# Tuning a nanobody against an anti-sigma-factor antagonist

The target is an anti-sigma-factor antagonist from Alphaproteobacteria. The site comprises a strand near its N-terminus, the turn after that strand, and the end of a nearby helix with the loop that follows it.

Target sequence: MDYRSDIRGERMVVSISGTLTFDDHEAFRRIVGEIAVCDVPTVELSLATTKMIDSAGIGMLLLANDKATKSGKRLCLSGVSGHVAKVIDLSKIDQLIPIE

Starting nanobody: QVQLVESGGGMVQPGGSLRLSCAASGFTFFYYPMAWVRRAPGKGPEWVSTIGHSGGTTYYADSVKGRFTISRDNAKNTLYLQMNSLKPEDTALYYCARVNVMYNGKPDRKEAYWGQGTQVTVSS

Predicted starting complex, target first:
Amino acid sequence: MDYRSDIRGERMVVSISGTLTFDDHEAFRRIVGEIAVCDVPTVELSLATTKMIDSAGIGMLLLANDKATKSGKRLCLSGVSGHVAKVIDLSKIDQLIPIE
Amino acid sequence: QVQLVESGGGMVQPGGSLRLSCAASGFTFFYYPMAWVRRAPGKGPEWVSTIGHSGGTTYYADSVKGRFTISRDNAKNTLYLQMNSLKPEDTALYYCARVNVMYNGKPDRKEAYWGQGTQVTVSS
Repeated sequence: MDYRSDIRGERMVVSISGTLTFDDHEAFRRIVGEIAVCDVPTVELSLATTKMIDSAGIGMLLLANDKATKSGKRLCLSGVSGHVAKVIDLSKIDQLIPIE
Repeated sequence: QVQLVESGGGMVQPGGSLRLSCAASGFTFFYYPMAWVRRAPGKGPEWVSTIGHSGGTTYYADSVKGRFTISRDNAKNTLYLQMNSLKPEDTALYYCARVNVMYNGKPDRKEAYWGQGTQVTVSS
């Protein structure tokens, strides 16, 4: 995977491109680190350019949500469509993490 | 308007010290990582140091590690660079930068806001 973190006022938008699977765990751990140290109140994970997510990817999103919550930040998902939307719906992660 | 104003540059002999300051205005300072970037004569920009939002996480280029210290005062909206044991190769125009975009964990210098720079000259 590749990712881009962009500070937009009170929000940090992290755009995840390519895949979000087990092989991406090192790169995703860097995203979690950025969430922990940012001082903006809202973190948005954009999946608009994410082509593939598996069950490990869902687990990583849960980790990111836990880290954001423990750091006093609100996390949400965006760009949820196609295959990614189906996996997210099946996992019920949308009941825990808001989708915008 | 985002404004970054660097100061504290000057001429110094090798082995000397300088402290650079950068006054930030026009944005919420503590939302952003900050960086120092330098441009030596005839060379492209060199990323010198980055500091995270709270000041707890720092990174330094190998060429300055152990000699330079980046810090920030979020209450005063000010970024600092303490430069010790200065060498002639440290001669450059030093820019304060607000990091807007990180790509794979690295500052994207094309997407950063830069000040006008402050000149540091290290010579006998």

The structures and the effect of every swap come from computation, not measurement. Residues are numbered sequentially along each chain, without an antibody numbering scheme.

The nanobody's CDR3 loop lies along the target strand, with binder N100, M102 and N104 making backbone hydrogen bonds to target I7, S5 and Y3, respectively. CDR1 reaches target I7 and the loops bearing E10 and D39, while CDR2 meets target C38. Each trial makes one swap in the working design, the best sequence so far.

## Trial 1: Y32W

Binder Y32, in CDR1, rests against target I7. What happens when Y32W enlarges the ring?

The variant is predicted to bind worse, and the model cannot place it reliably. Tryptophan may be too bulky for the space beside the strand, and Y32 stays.

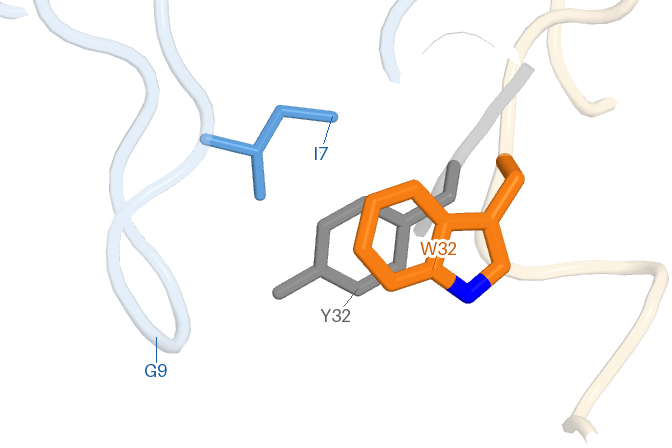
Y32W near target I7 and G9, with the old side chain in gray, the new one in orange and target residues in blue. Only one of the repeated predictions is pictured each time, with dashes for its possible hydrogen bonds; the text follows the consensus of the predictions, so the two can differ.

## Trial 2: Y31F

Binder Y31, also in CDR1, bridges two target loops, touching G9, E10, D39 and V40. How does Y31F, which removes only the hydroxyl, fare?

Predicted binding is reduced, so the swap is dropped. No dependable pose emerges, and the starting contacts, which show no hydrogen bond from this hydroxyl, do not explain the loss.

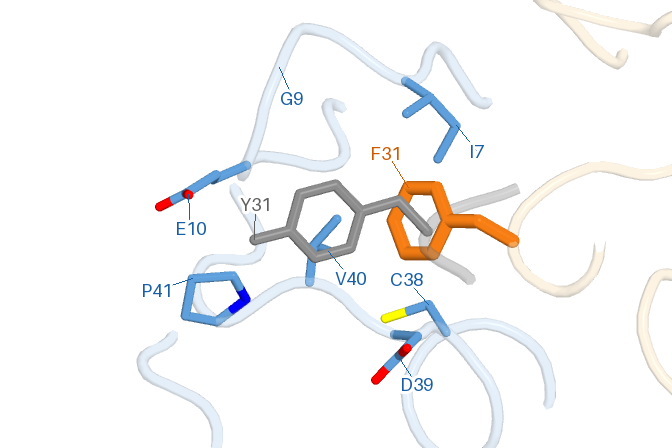
Y31F with target G9, E10, D39, V40 and their neighbors.

## Trial 3: V101I

In CDR3, binder V101 lies against R4 and D6 of the target strand. What does the extra carbon of V101I do?

The calculation disfavors it and leaves the binding geometry uncertain. Valine, which is retained, may already fill the room available over the paired backbones.

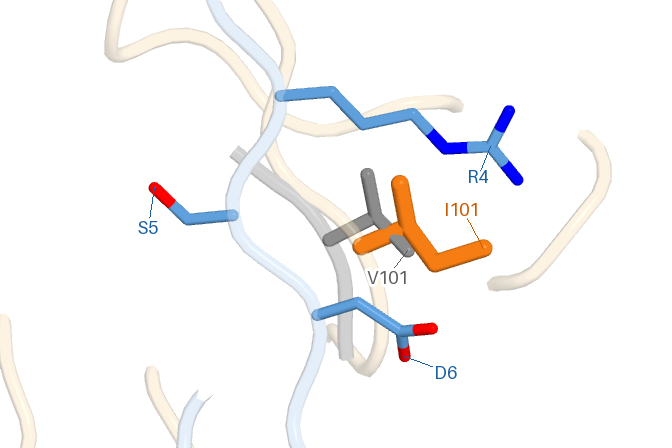
V101I beside target R4, S5 and D6.

## Trial 4: Y31E

Y31E puts a carboxylate where the binder's ring touches target G9, E10, D39 and V40. How does the site respond to a charge?

By the model, this variant is less likely to bind, and it has no well-defined placement. Repulsion from target E10 and D39 is a plausible cause, as is the loss of the ring. The working design is still the starting one.

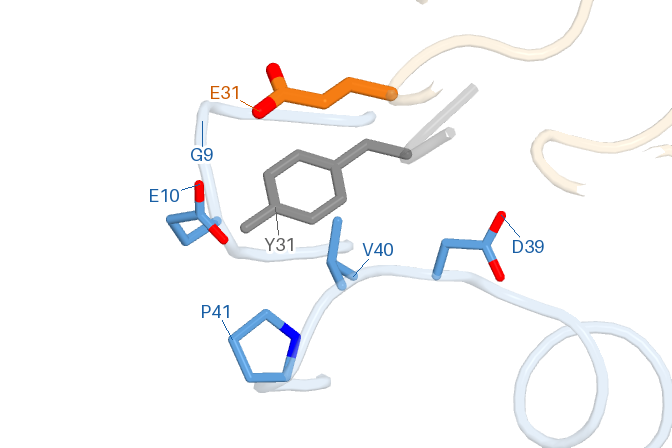
Y31E among target G9, E10, D39, V40 and P41.

## Trial 5: F30S

Binder F30, in CDR1, leans on target D39. What follows when F30S trades the ring for a small polar group?

The swap is predicted to boost binding greatly. S30 still touches D39 and now hydrogen-bonds to it, while binder Y31 gains a hydrogen bond to target E10. A hydroxyl probably suits the aspartate better than a nonpolar ring does. F30S enters the working design.

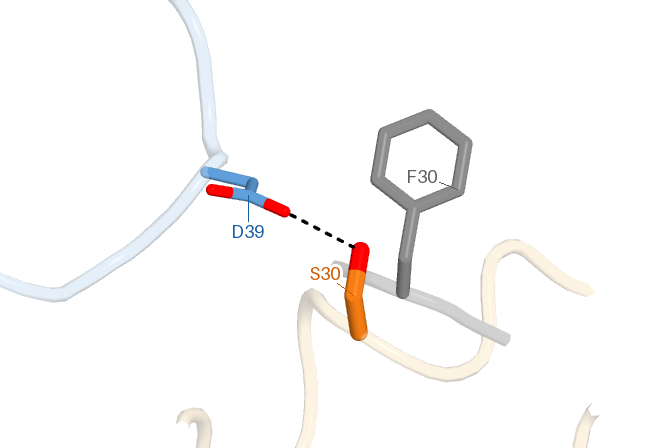
F30S next to target D39.

## Trial 6: P33S

Binder P33, in CDR1, only grazes target I7. Does P33S make a difference?

Predicted binding is sharply reduced, and the model settles on no clear complex. So faint a contact hardly explains this; proline's rigidity may instead hold CDR1 in shape. P33 is kept.

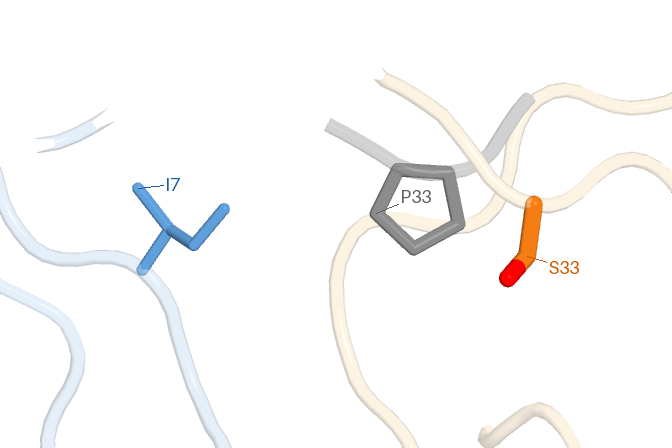
P33S near target I7.

## Trial 7: Y31F

With S30 in place, binder Y31 touches target G9, E10, D39, V40 and P41 and hydrogen-bonds to E10. What does Y31F do in this setting?

It is predicted to bind far worse and is set aside. F31 keeps only G9 and E10, and binder S30 loses both its hydrogen bond and its packing with D39. In this design, the two CDR1 residues seem to hold each other in position.

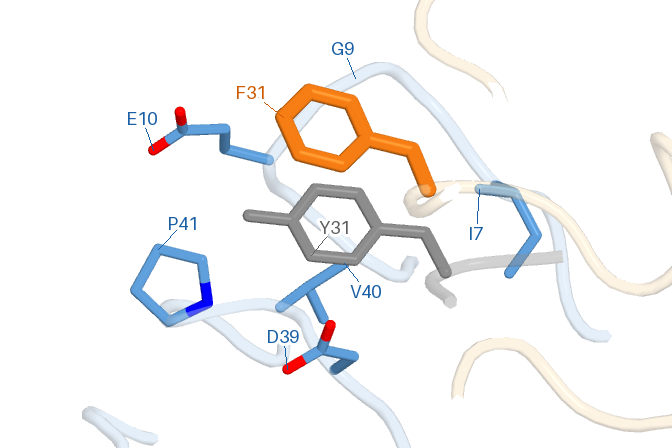
Y31F with target I7, G9, E10, D39, V40 and P41.

## Trial 8: Y31V

The same binder tyrosine spans both target loops and bonds to E10. What if Y31V substitutes a short, branched side chain?

The swap is disfavored by the calculation. V31 makes a backbone hydrogen bond with target D39, binder P33 settles against target I7 and C38, and binder H53 gains a backbone bond with target V37. Binder S30, however, loses its hold on D39. The new contacts apparently fail to repay those lost, and Y31 remains.

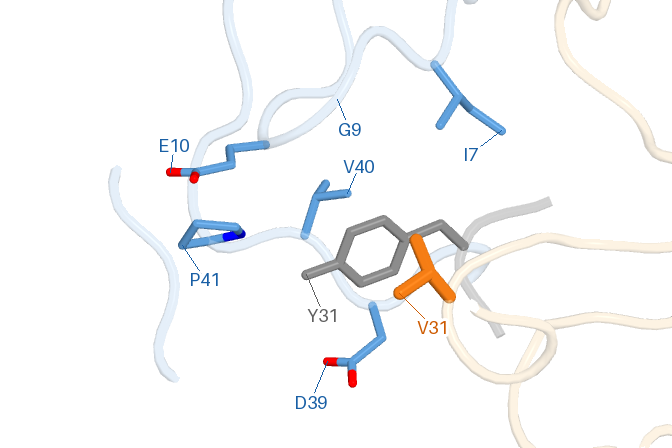
Y31V with target I7, G9, E10, D39, V40 and P41.

## Trial 9: M102D

Binder M102, in CDR3, pairs with target S5 backbone to backbone. Does changing its side chain through M102D matter?

The variant is much less likely to bind, by the model, and cannot be positioned with confidence. Aspartate is a poor strand former and adds charge near an already acidic strand, either of which could upset the pairing. M102 stays.

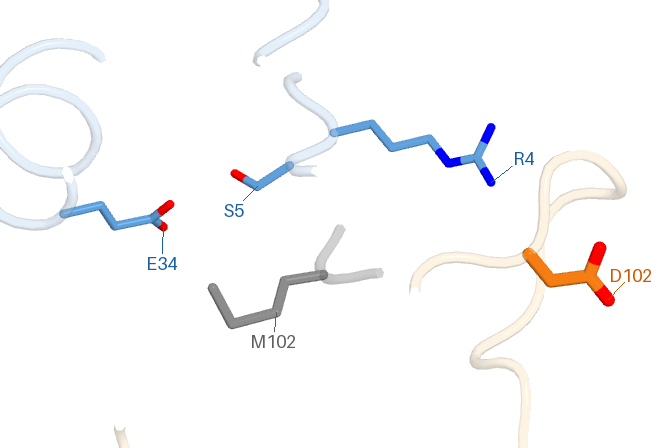
M102D laid onto the earlier design's pose, with target R4, S5 and E34.

## Trial 10: M102H

M102H offers a mostly neutral ring at the binder position paired with target S5. How does it compare with methionine?

It is predicted to diminish binding greatly, again without a trustworthy pose. Negative charge alone therefore cannot account for both results. Methionine, which is kept, may suit the strand because it is flexible and nonpolar.

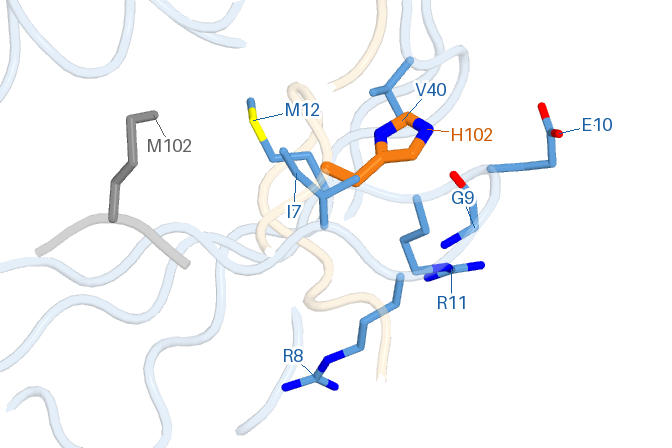
M102H laid onto the earlier design's pose, with target I7 through M12 and V40.

## Trial 11: Y32H

Binder Y32 still rests against target I7. What comes of giving it a smaller ring with Y32H?

Predicted binding is improved. H32 keeps the I7 contact and adds none, so the contacts leave the gain unexplained. Together with the tryptophan result, it suggests that a compact ring fits best here. Y32H joins F30S in the working design.

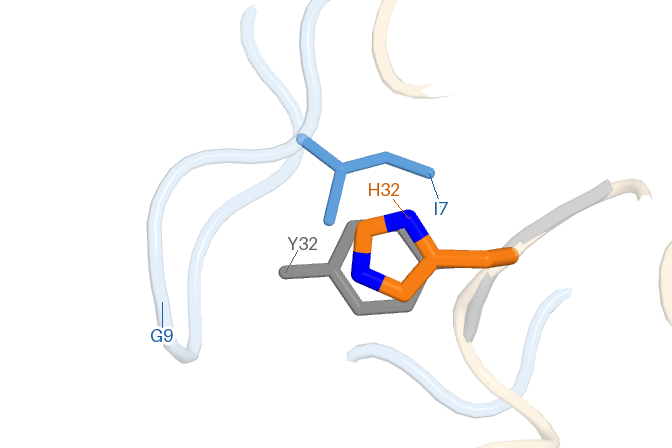
Y32H beside target I7 and G9.

## Trial 12: S30A

Binder S30 touches target D39 and hydrogen-bonds to it. What happens when S30A keeps the residue small but removes its hydroxyl?

The calculation strongly disfavors the swap and finds no reliable arrangement. Serine has outperformed both phenylalanine and alanine, so its advantage probably lies in the hydrogen bond more than in size. S30 is retained.

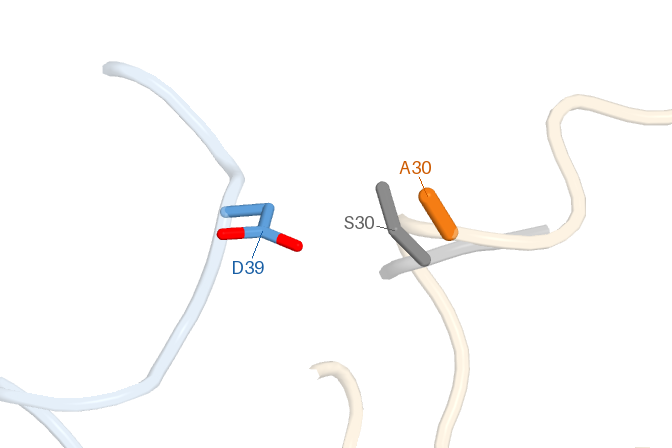
S30A next to target D39.

## Trial 13: Y31F

Now adjacent to H32, binder Y31 bonds to target E10 and touches E10, D39, V40 and P41. How does Y31F fare beside this new neighbor?

The variant is predicted to bind much worse, and its position on the target is unresolved. The bond to E10 may help seat CDR1 in this version of the nanobody, which keeps its tyrosine.

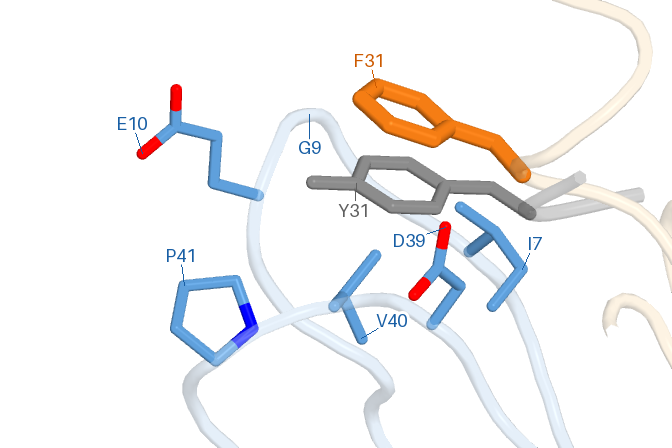
Y31F among target I7, G9, E10, D39, V40 and P41.

## Trial 14: Y31T

Y31T keeps a hydroxyl but removes the binder ring that lies against target E10, D39, V40 and P41. What is the effect?

Predicted binding falls steeply, with no convincing complex to inspect. Threonine is probably too short to span the two loops or put its hydroxyl where tyrosine does. The swap is not carried forward.

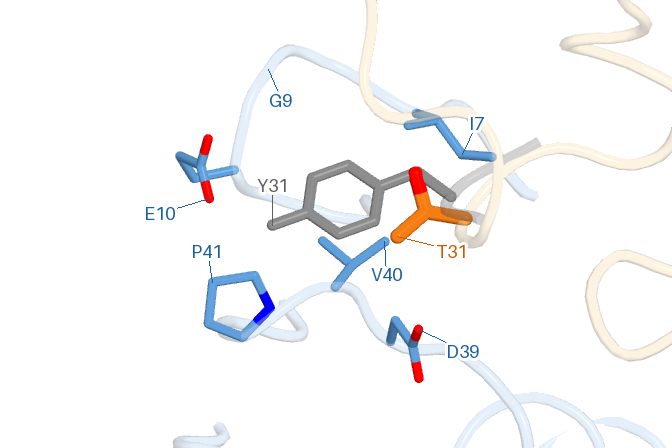
Y31T laid onto the earlier design's pose, with target I7, G9, E10, D39, V40 and P41.

## Trial 15: H53S

In CDR2, binder H53 sits against target C38, just past the helix. What does shrinking it with H53S do?

This variant is predicted to bind better. S53 only brushes target V37 and C38, so added contact does not explain the gain. The smaller residue may relieve crowding at the rim of the interface. H53S is added to the working design.

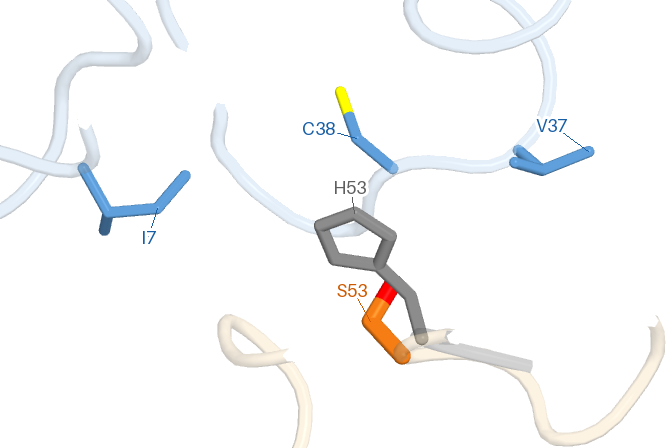
H53S near target I7, V37 and C38.

## Trial 16: Y31R

Binder Y31 bonds to target E10 and also contacts D39, V40 and P41. How does Y31R, a positive charge between two acids, perform?

By the model, it is far less likely to bind, and its placement is uncertain. Opposite charges are apparently not enough, perhaps because flexible arginine cannot reproduce the packing of an aromatic ring. Y31 stays.

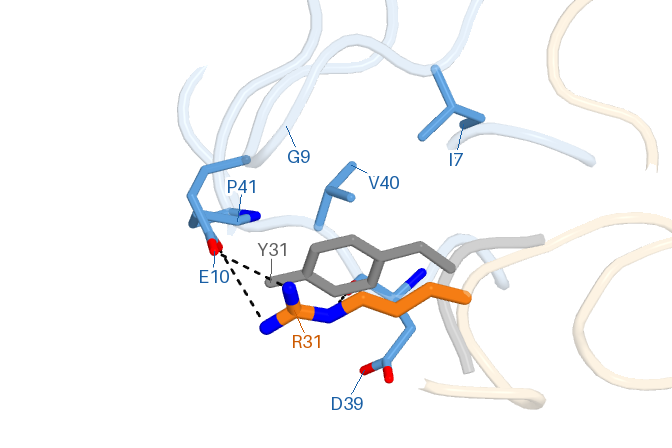
Y31R with target I7, G9, E10, D39, V40 and P41.

## Trial 17: Y31F

The working design carries S30, H32 and S53, and its Y31 still bonds to target E10 while touching D39, V40 and P41. What does Y31F do here?

Predicted binding is essentially unchanged. F31 lacks the hydrogen bond but contacts target G9, E10, D39, V40 and P41. Only H53S separates this trial from trial 13, which suggests that the smaller CDR2 residue lets the ring sit well without its hydroxyl. With no gain, tyrosine is kept.

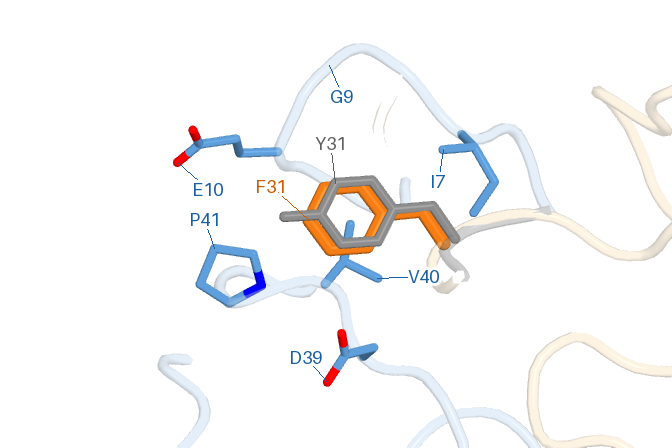
Y31F beside target I7, G9, E10, D39, V40 and P41.

## Trial 18: N104H

Binder N104, in CDR3, touches target D2, hydrogen-bonds to it, and bonds to the backbone of target Y3 through both its main chain and side chain. What happens when N104H replaces the amide with a ring?

The swap is strongly disfavored by the calculation, which yields no dependable pose. Histidine can form hydrogen bonds, but probably not with the geometry that lets asparagine engage both residues. N104 remains.

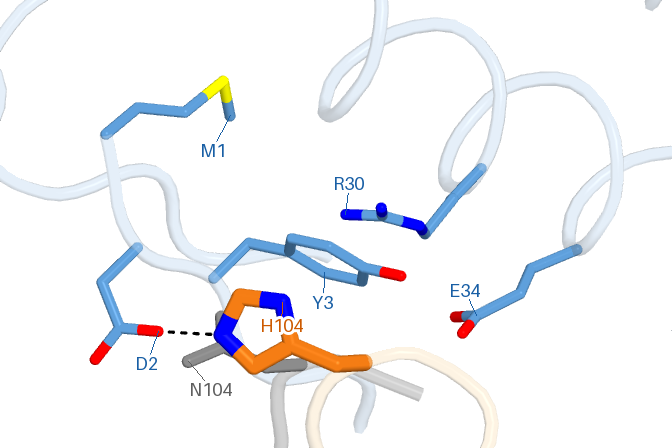
N104H with target M1, D2, Y3, R30 and E34.

## The best design

The best design carries F30S, Y32H and H53S. It is predicted to bind far better than the start, and its interface is modelled with confidence.

Final nanobody: QVQLVESGGGMVQPGGSLRLSCAASGFTFSYHPMAWVRRAPGKGPEWVSTIGSSGGTTYYADSVKGRFTISRDNAKNTLYLQMNSLKPEDTALYYCARVNVMYNGKPDRKEAYWGQGTQVTVSS

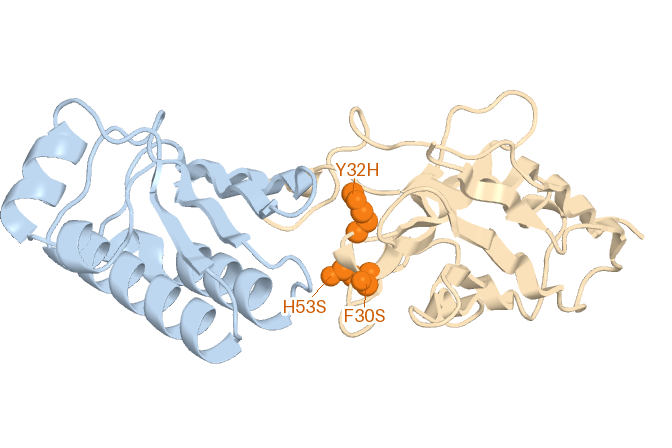
The final complex, with the target in pale blue, the binder in pale orange and the side chains changed by F30S, Y32H and H53S as orange spheres.

## What this target wants from a binder

The predictions favor a CDR3 that pairs with the target strand from Y3 to I7, through backbone hydrogen bonds from binder N100, M102, N104 and G105. Side chains along this stretch count too. Among those tried, the model prefers valine at 101 against target R4 and D6, methionine at 102, and asparagine at 104 for its bonds to target D2 and Y3. Binder Y103 covers target D2 and R4 but is untested.

In CDR1, the predictions favor a small hydrogen-bonding residue at 30 facing target D39, an aromatic ring at 31 spanning the two target loops, a compact ring at 32 against target I7, and proline at 33. Tyrosine is the safer choice at 31, since phenylalanine matches it only in the design with serine at 53. That small CDR2 residue is itself favored near target C38.

The calculations argue against added bulk at binder positions 32 and 101, nonpolar residues at 30, nonaromatic residues at 31, serine at 33, aspartate or histidine at 102, and histidine at 104. They also show that a swap's predicted effect can shift as the rest of the binder changes.